Reading a minibinder interface on a bacterial thioesterase

A proline sits in a strand near the end of this bacterial thioesterase, offering its nonpolar ring as a resting place among long, positively charged arginine and lysine side chains. Facing this patch is a helical minibinder of 79 residues. All the structures and binding outcomes described here come from computation, and none is a laboratory measurement.

Target sequence: MPELMPVYETQEEVMFFDTDIGGVVHNIAYLRMIETCRTKLATEKMGMNLKSMADTGLYPVVVRTEIDYKYPATLGHKLTIKGRLESLEKVKFWVSFEVYAEGIDRCLITCCQALAMVQMPAGRPQRLPKEWREMWGE

Starting binder sequence: SSPDELAEYMSVDELIDVMIDFWDWLEPRGGNPTAEAGISRFLMAVLDDDKTPQEIIDVFRDALKDPTFRDGLQAFLDQ

In silico complex, binder last:
């Protein structure tokens, strides 16, 4: 029986600073919202502790982002960002995100990110945590 | 076993383990910048989504052309 992959949801409200002149959410604003959700997924569901990362020097870093902007969000929209762990390899893992807005009957954004764990200060790639591979590994 | 045998018979996943362990072994022994550059080159190829497993193994084979990398890896394997 495969273990359920961790998921996390965050909520965002579109503010003036999130939009460009056309009143539509700027592409970069979605990436900031996605990063918030990714951070919560990691800390709340995957066992990463920000203090422990500083103490051990082991950090996740994004090495690839694939994002599709399917339908715009605008000022005042209330967004739900849904994140999940997709897969694990020896040194790389994938997370995915979907963005929805209250009142819109379709997905606005899909995103997939690849991350590596690196040992600082040298920035050396390292094996993913053994616990992750045991719980969610292929 | 020899470094050339690793390239012939090991999977990318197995080579990743060898390279991480080799780097960890080098560090307390004062490091070796040339060997570490070869290890880094290999691991960066692993992280590149555009490389096939064979292309990643070929990066390792190319690193073995450097005698400092090859001899260092051999010393690690002999422990």
């Amino acid at each position: 029986m495969p273990e359920l992959m961790p998921v996390y949801e965050t909520q965002e409200e579109v503010m003036f600073f999130d939009t460009d002149i056309g009143g539509v959410v700027h592409n970069i604003a979605y990436l900031r919202m996605i990063e918030t959700c990714r951070t919560k997924l990691a800390t709340e569901k995957m066992g990463m502790n920000l203090k422990s990362m500083a103490d051990t020097g082991l950090y996740p870093v994004v090495v690839r982002t694939e994002i599709d902007y399917k339908y715009p969000a605008t000022l005042g929209h209330k967004l739900t960002i849904k994140g999940r762990l997709e897969s694990l390899e020896k040194v790389k893992f994938w997370v995915s995100f979907e963005v929805y807005a209250e009142g819109i009957d379709r997905c606005l954004i899909t995103c997939c990110q690849a991350l590596a764990m690196v040992q600082m200060p040298a920035g050396r790639p390292q094996r993913l945590p053994k616990e992750w591979r045991e719980m969610w590994g292929e | 076993s020899s470094p050339d045998e690793l390239a012939e018979y090991m999977s990318v996943d197995e080579l990743i383990d060898v390279m991480i362990d080799f780097w960890d072994w080098l560090e307390p022994r004062g490091g070796n910048p040339t060997a570490e550059a070869g290890i880094s080159r290999f691991l960066m190829a692993v992280l590149d989504d555009d490389k096939t497993p064979q292309e990643i193994i070929d990066v390792f084979r190319d690193a073995l052309k450097d005698p400092t990398f090859r001899d260092g890896l051999q010393a690690f394997l002999d422990q």

In the starting model, the binder's second helix runs past target Lys90, Arg124, Gln126 and Arg127. Its third helix meets the proline, Pro125, along with target Val91, Lys92 and Ala116, and the loop that follows reaches target Arg64 and Trp94. Each candidate makes one substitution in the current lead, the best design so far, and is compared with it.

What does S40M do in the binder's third helix?

Result: The modelled interface improves. Ser40 has no lasting contact with the target, whereas the longer methionine reaches target Pro125. A flexible, nonpolar side chain is a natural partner for a proline ring, and the added reach probably explains the gain. S40M is carried forward.

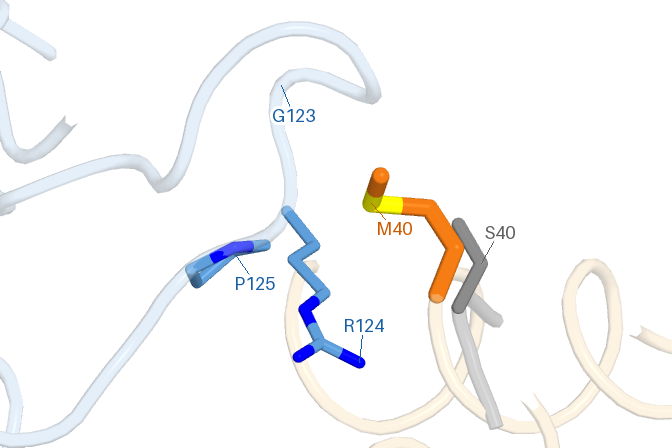
The S40M substitution near target Gly123, Arg124 and Pro125, with the old side chain in gray, the new one in orange and target residues in blue. Throughout, dashed lines are the polar contacts of just the one model drawn; the description keeps to bonds found in a majority of the models.

How does D49L fare in the loop after that helix?

Result: Predicted affinity increases. Asp49 forms salt bridges with target Arg64 and Lys92, which leucine trades for packing against Arg64. Nearby, a backbone hydrogen bond to Lys92 passes from binder Leu47 to Val46, and Leu47 loses touch with target Val91. Exposed salt bridges compete with water, so covering the arginine's hydrocarbon stem may be worth more here. The current lead now carries S40M and D49L.

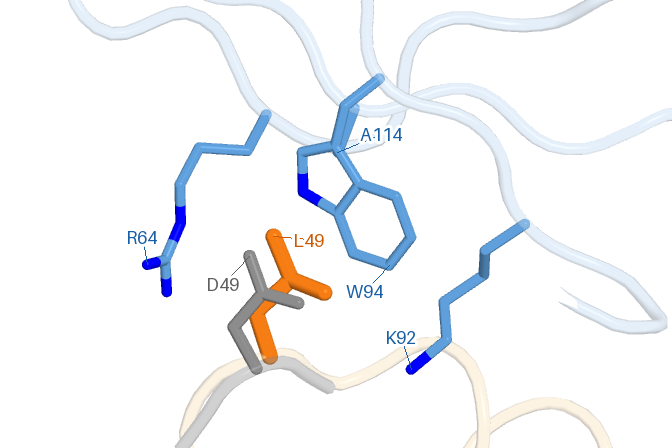
D49L with target Arg64, Lys92, Trp94 and Ala114.

What about D50P, one step along the loop?

Result: The calculation disfavors this candidate. Asp50 has a salt bridge with target Arg64, while proline only grazes that residue. Binder Leu49 picks up contacts with target Lys92 and Trp94, but these apparently cannot offset the missing charge or the constraint proline puts on the backbone. Asp50 stays.

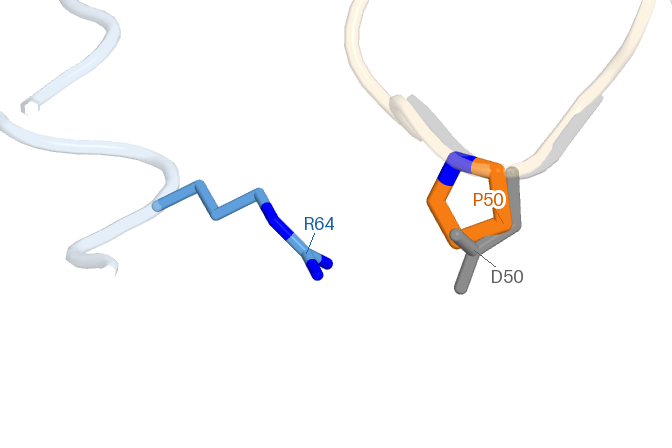
D50P beside target Arg64.

How does the loop respond to L49Q?

Result: The modelled interface deteriorates. Like leucine, glutamine lies against target Arg64, and it also touches Trp94 and hydrogen bonds to Lys92. A polar amide must shed water to enter an interface, and the new contacts may not repay that cost. The current lead keeps Leu49.

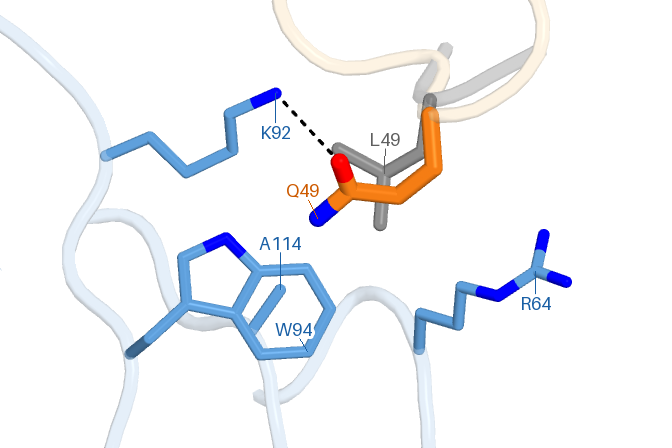
L49Q among target Arg64, Lys92, Trp94 and Ala114.

What happens with D13N in the second helix?

Result: Predicted affinity is essentially unchanged. Asp13 both rests against target Lys90 and pairs with its charge, and the similarly shaped, neutral asparagine keeps only the packing. This salt bridge seems dispensable, perhaps because binder Asp17 also pairs with Lys90. The substitution is not adopted.

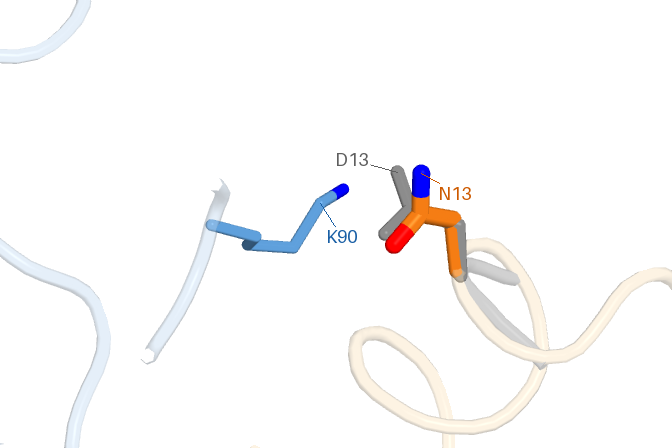
D13N next to target Lys90.

Back on the third helix, what is the effect of M40Q?

Result: Predicted affinity decreases. In the current lead, Met40 lies against target Arg124 and Pro125, but glutamine settles on no target residue. The two side chains are similar in length, so together with the serine comparison this suggests that nonpolar character matters as well as reach. Met40 remains.

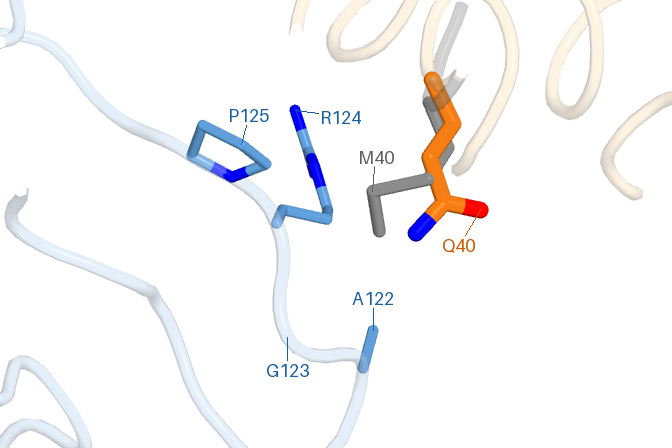
M40Q with target Ala122, Gly123, Arg124 and Pro125.

What does L47D do near the end of that helix?

Result: It is strongly disfavored by the calculation. Leu47 nestles among target Lys92, Ala116 and Pro125. With aspartate there, the binder cannot be placed reliably on the target, so its new contacts are unknown. A likely cause is the cost of putting a short, charged group against mostly nonpolar surface, even with a lysine nearby. Leu47 is retained.

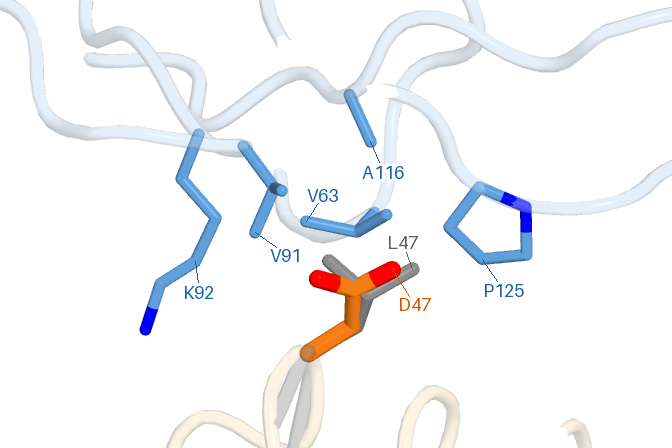
L47D laid onto the earlier design's pose, with target Val63, Val91, Lys92, Ala116 and Pro125.

How does I16V in the second helix compare?

Result: The modelled interface deteriorates. Ile16 sits against target Lys90 and Val91, while valine, one carbon smaller, only brushes them. Both side chains are nonpolar and branched, which points to lost reach as the cause. The current lead stands.

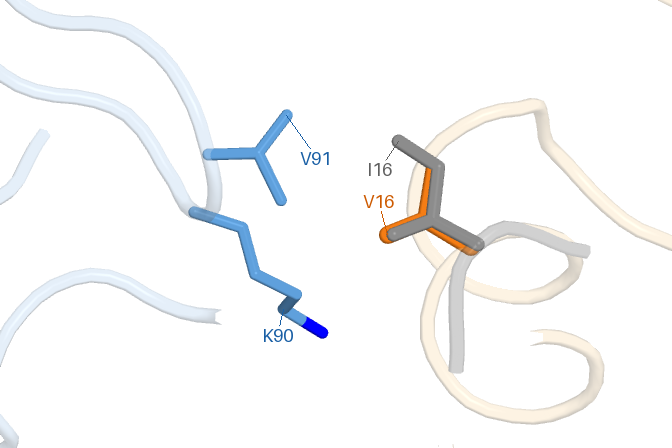
I16V beside target Lys90 and Val91.

Further along the same helix, what comes of D24W?

Result: Predicted affinity decreases sharply. Asp24 forms a salt bridge with target Arg124. Tryptophan instead leans on target Gln126 and hydrogen bonds to it, and binder Leu49 gains contact with target Lys92. The lost charge pair, the bulky ring or both could be responsible, and Asp24 is kept.

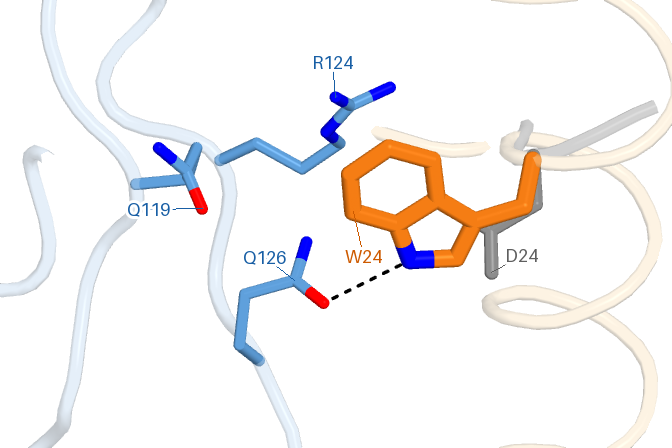
D24W with target Gln119, Arg124 and Gln126.

What happens when L49F puts an aromatic ring in the loop?

Result: This candidate is disfavored by the calculation. Where leucine touches target Arg64, phenylalanine spreads across Val63, Arg64, Lys92, Trp94 and Ala114. However, the neighboring binder residue Asp50 loses its salt bridge to Arg64. The ring may win its broader footprint by disturbing the local arrangement, so Leu49 stays.

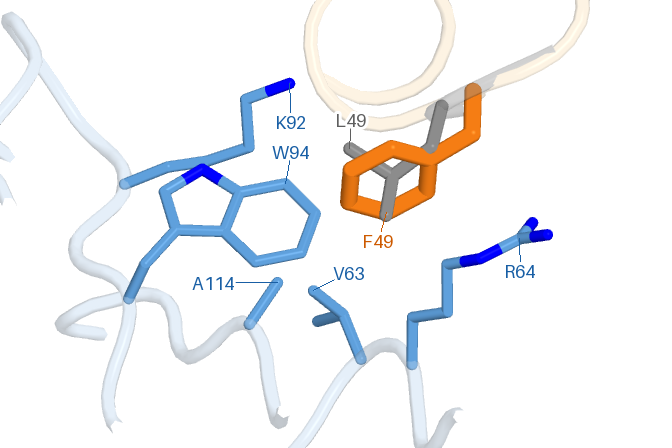
L49F among target Val63, Arg64, Lys92, Trp94 and Ala114.

What does M44A change in the third helix?

Result: The modelled interface holds about level. Met44 makes only glancing contact with target Pro125, and alanine has no persistent contact at all. There appears to be little to lose at this edge of the site. The current lead continues with Met44.

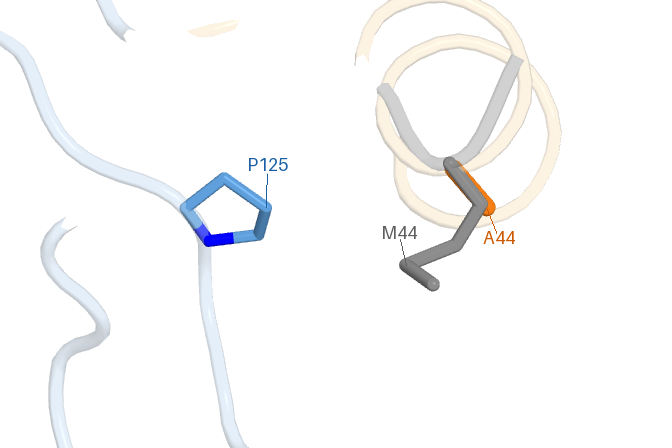
M44A near target Pro125.

How does L47W fare a turn further on?

Result: The modelled interface deteriorates markedly. Tryptophan keeps leucine's contacts with target Lys92, Ala116 and Pro125, reaches Val63 and hydrogen bonds to the backbone of Val91. Elsewhere, binder Trp23, Asp24 and Leu49 gain contacts with target Pro125, Gln126 and Trp94 respectively, while binder Ile20 loses Gln126. These contacts do not readily explain the drop, though such widespread changes suggest that the large ring shifts how the binder sits. Leucine keeps its place.

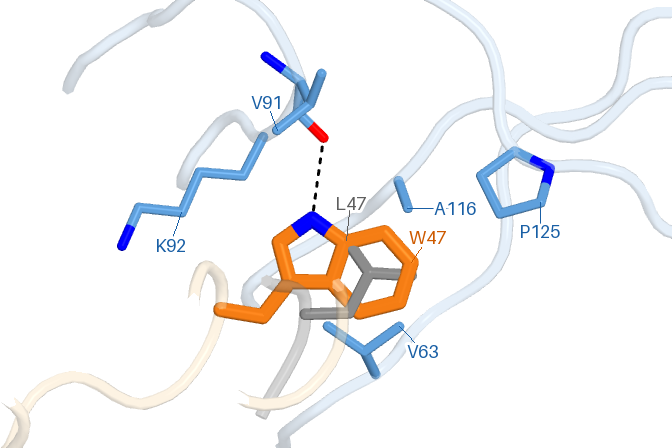
L47W with target Val63, Val91, Lys92, Ala116 and Pro125.

What is the effect of D17Y in the second helix?

Result: Predicted affinity decreases. Asp17 forms salt bridges with target Lys90 and Arg127, and tyrosine touches both without complementing their charge. Binder Met40 also loses target Pro125, while binder Leu49 gains target Lys92 and Trp94. The missing negative charge is the simplest explanation, and Asp17 remains.

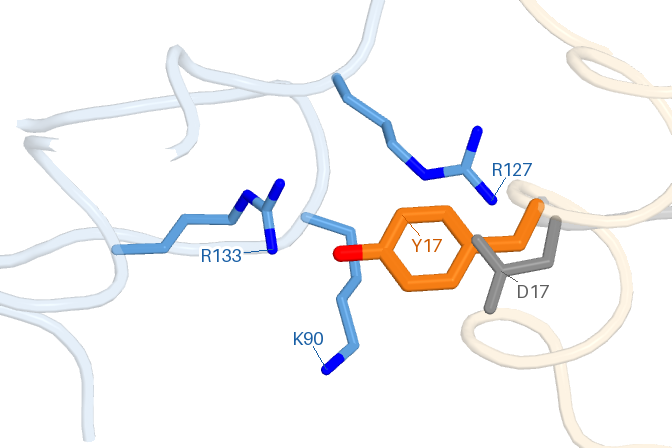
D17Y near target Lys90, Arg127 and Arg133.

What about E36Q, early in the third helix?

Result: The calculation favors it. Neither glutamate nor glutamine makes a stable contact with the target here, so any effect is presumably indirect. Binder Trp23 and Met40 gain contact with target Ala122, and binder Leu43 with target Arg124. Meanwhile, binder Ile16 loses target Val91, Met40 loses Pro125, and binder Glu27 gives up its salt bridge to Arg124. This mixed exchange offers no clear reason for the gain. E36Q joins S40M and D49L in the current lead.

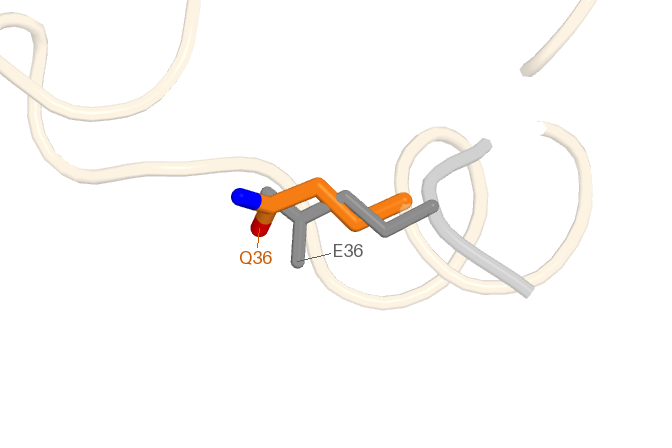
E36Q, with no target residue close enough to be drawn.

How does the second helix respond to I20Y?

Result: Predicted affinity decreases steeply. Ile20 rests against target Gln126 and Arg127. Tyrosine extends that packing to Val91 and Pro125 and hydrogen bonds to the target backbone from Pro125 to Arg127. Binder Asp13 and Val46 gain contacts too, but target Arg127 loses its backbone hydrogen bond with binder Asp17 and its salt bridge with Asp21, and binder Met40 leaves target Ala122. The ring seems to displace interactions worth more than those it adds. Ile20 is retained.

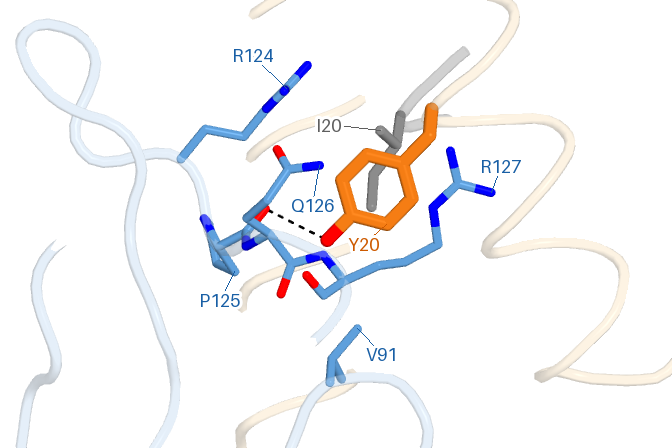
I20Y with target Val91, Arg124, Pro125, Gln126 and Arg127.

What does W23D do one turn along?

Result: The calculation strongly disfavors this candidate. Trp23 covers target Ala122 and Arg124, while aspartate keeps only Arg124 and forms a salt bridge with it. Binder Asp24 loses its own bridge to that arginine and Met40 loses Ala122, although binder Ile16 regains target Val91. In effect the charge pair changes hands while a broad packing surface disappears, which probably accounts for the result. Trp23 stays.

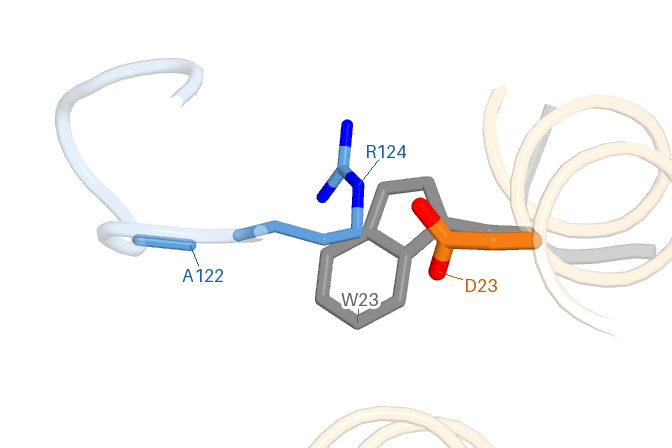
W23D beside target Ala122 and Arg124.

Returning to binder position 20, how does I20A compare?

Result: The modelled interface deteriorates. Alanine keeps isoleucine's contact with target Arg127 but no longer reaches Gln126. Binder Ile16 gains target Val91 and Arg127, while the backbone hydrogen bond between binder Asp17 and Arg127 disappears. With both alanine and tyrosine falling behind, this position appears to suit an intermediate size, and isoleucine remains.

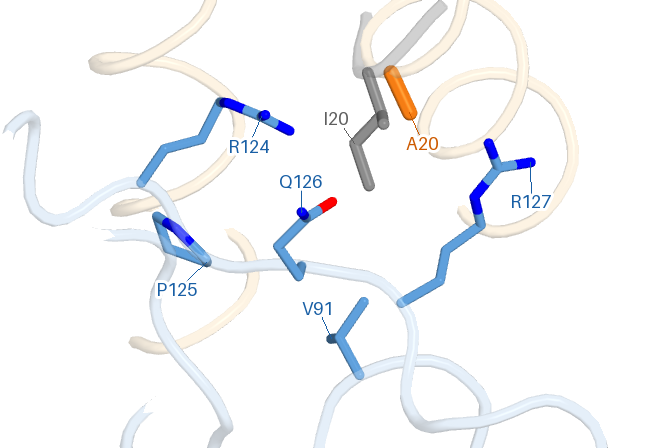
I20A with target Val91, Arg124, Pro125, Gln126 and Arg127.

What happens when L49D puts the starting residue back in the loop?

Result: Predicted affinity decreases. Leu49 now touches target Val63 and Arg64, and aspartate gives up Val63 while restoring the salt bridges to Arg64 and Lys92. The backbone hydrogen bond to Lys92 moves from binder Val46 back to Leu47, binder Met40 loses target Ala122, and binder Ile16 gains target Val91. The preference for leucine thus holds with E36Q present, and the current lead is unchanged.

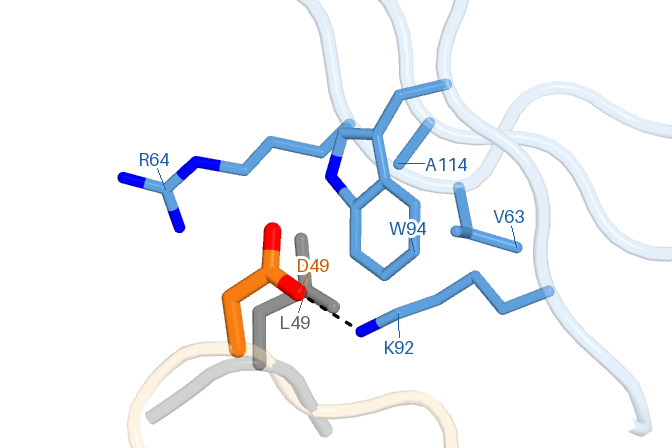
L49D among target Arg64, Lys92, Trp94 and Ala114.

How does D17Q fare in the second helix?

Result: The modelled interface deteriorates substantially. Asp17 pairs with the charges of target Lys90 and Arg127 and has a backbone hydrogen bond with the latter. Glutamine touches Arg127 and hydrogen bonds to it, but forms no salt bridge and lets go of Lys90. Binder Leu49 gains contact with target Lys92. As with tyrosine, a neutral side chain seems a poor replacement for an acid between these positive charges. Asp17 is kept.

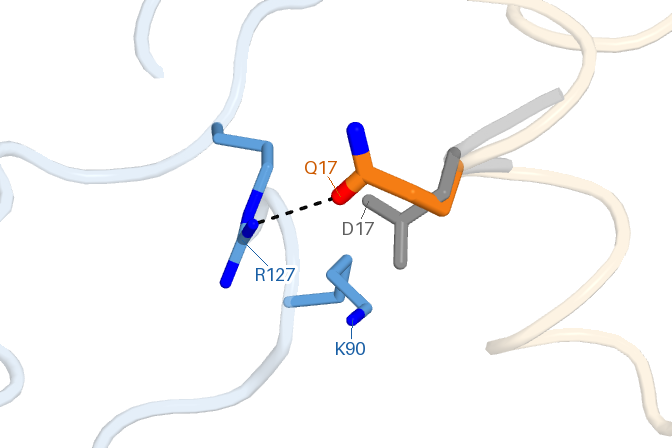
D17Q next to target Lys90 and Arg127.

The best design overall carries S40M, D49L and E36Q. The calculation favors it over the start by a wide margin, and its interface is predicted with confidence.

Final binder sequence: SSPDELAEYMSVDELIDVMIDFWDWLEPRGGNPTAQAGIMRFLMAVLDLDKTPQEIIDVFRDALKDPTFRDGLQAFLDQ

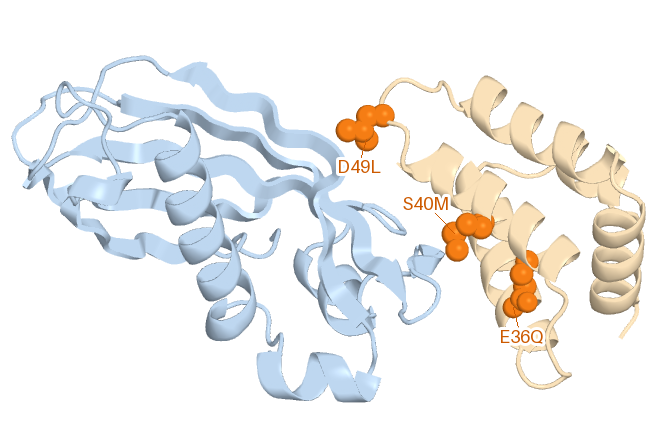
The whole final complex, with the target in pale blue, the binder in pale orange and the side chains that differ from the start as orange spheres.

For this target, the predictions favor a binder that combines well-placed acids with closely fitted nonpolar side chains. The clearest case for an acid is binder Asp17, between target Lys90 and Arg127. Binder Asp24 facing target Arg124 and binder Asp50 facing target Arg64 are also preferred, though each is compared with only one, very different, replacement. The charge at binder position 13 and the long side chain at 44 appear to matter little, while glutamine is favored over glutamate at 36 without touching the target.

For packing, the predictions favor binder Leu47 against target Lys92, Ala116 and Pro125, Ile20 against Gln126 and Arg127, and Ile16 against Lys90. They also favor the broad ring of binder Trp23 and the long nonpolar chain of Met40 over target Ala122 and Arg124, with binder Leu49 beside target Val63 and Arg64. The changes to avoid are acids at binder positions 23, 47 and 49, polar side chains at 40 and 49, shorter ones at 16 and 20, neutral ones at 17, proline at 50, and aromatic rings at 20, 24, 47 and 49. In these models, a side chain of the right size and polarity repeatedly does better than one that simply touches more of the target.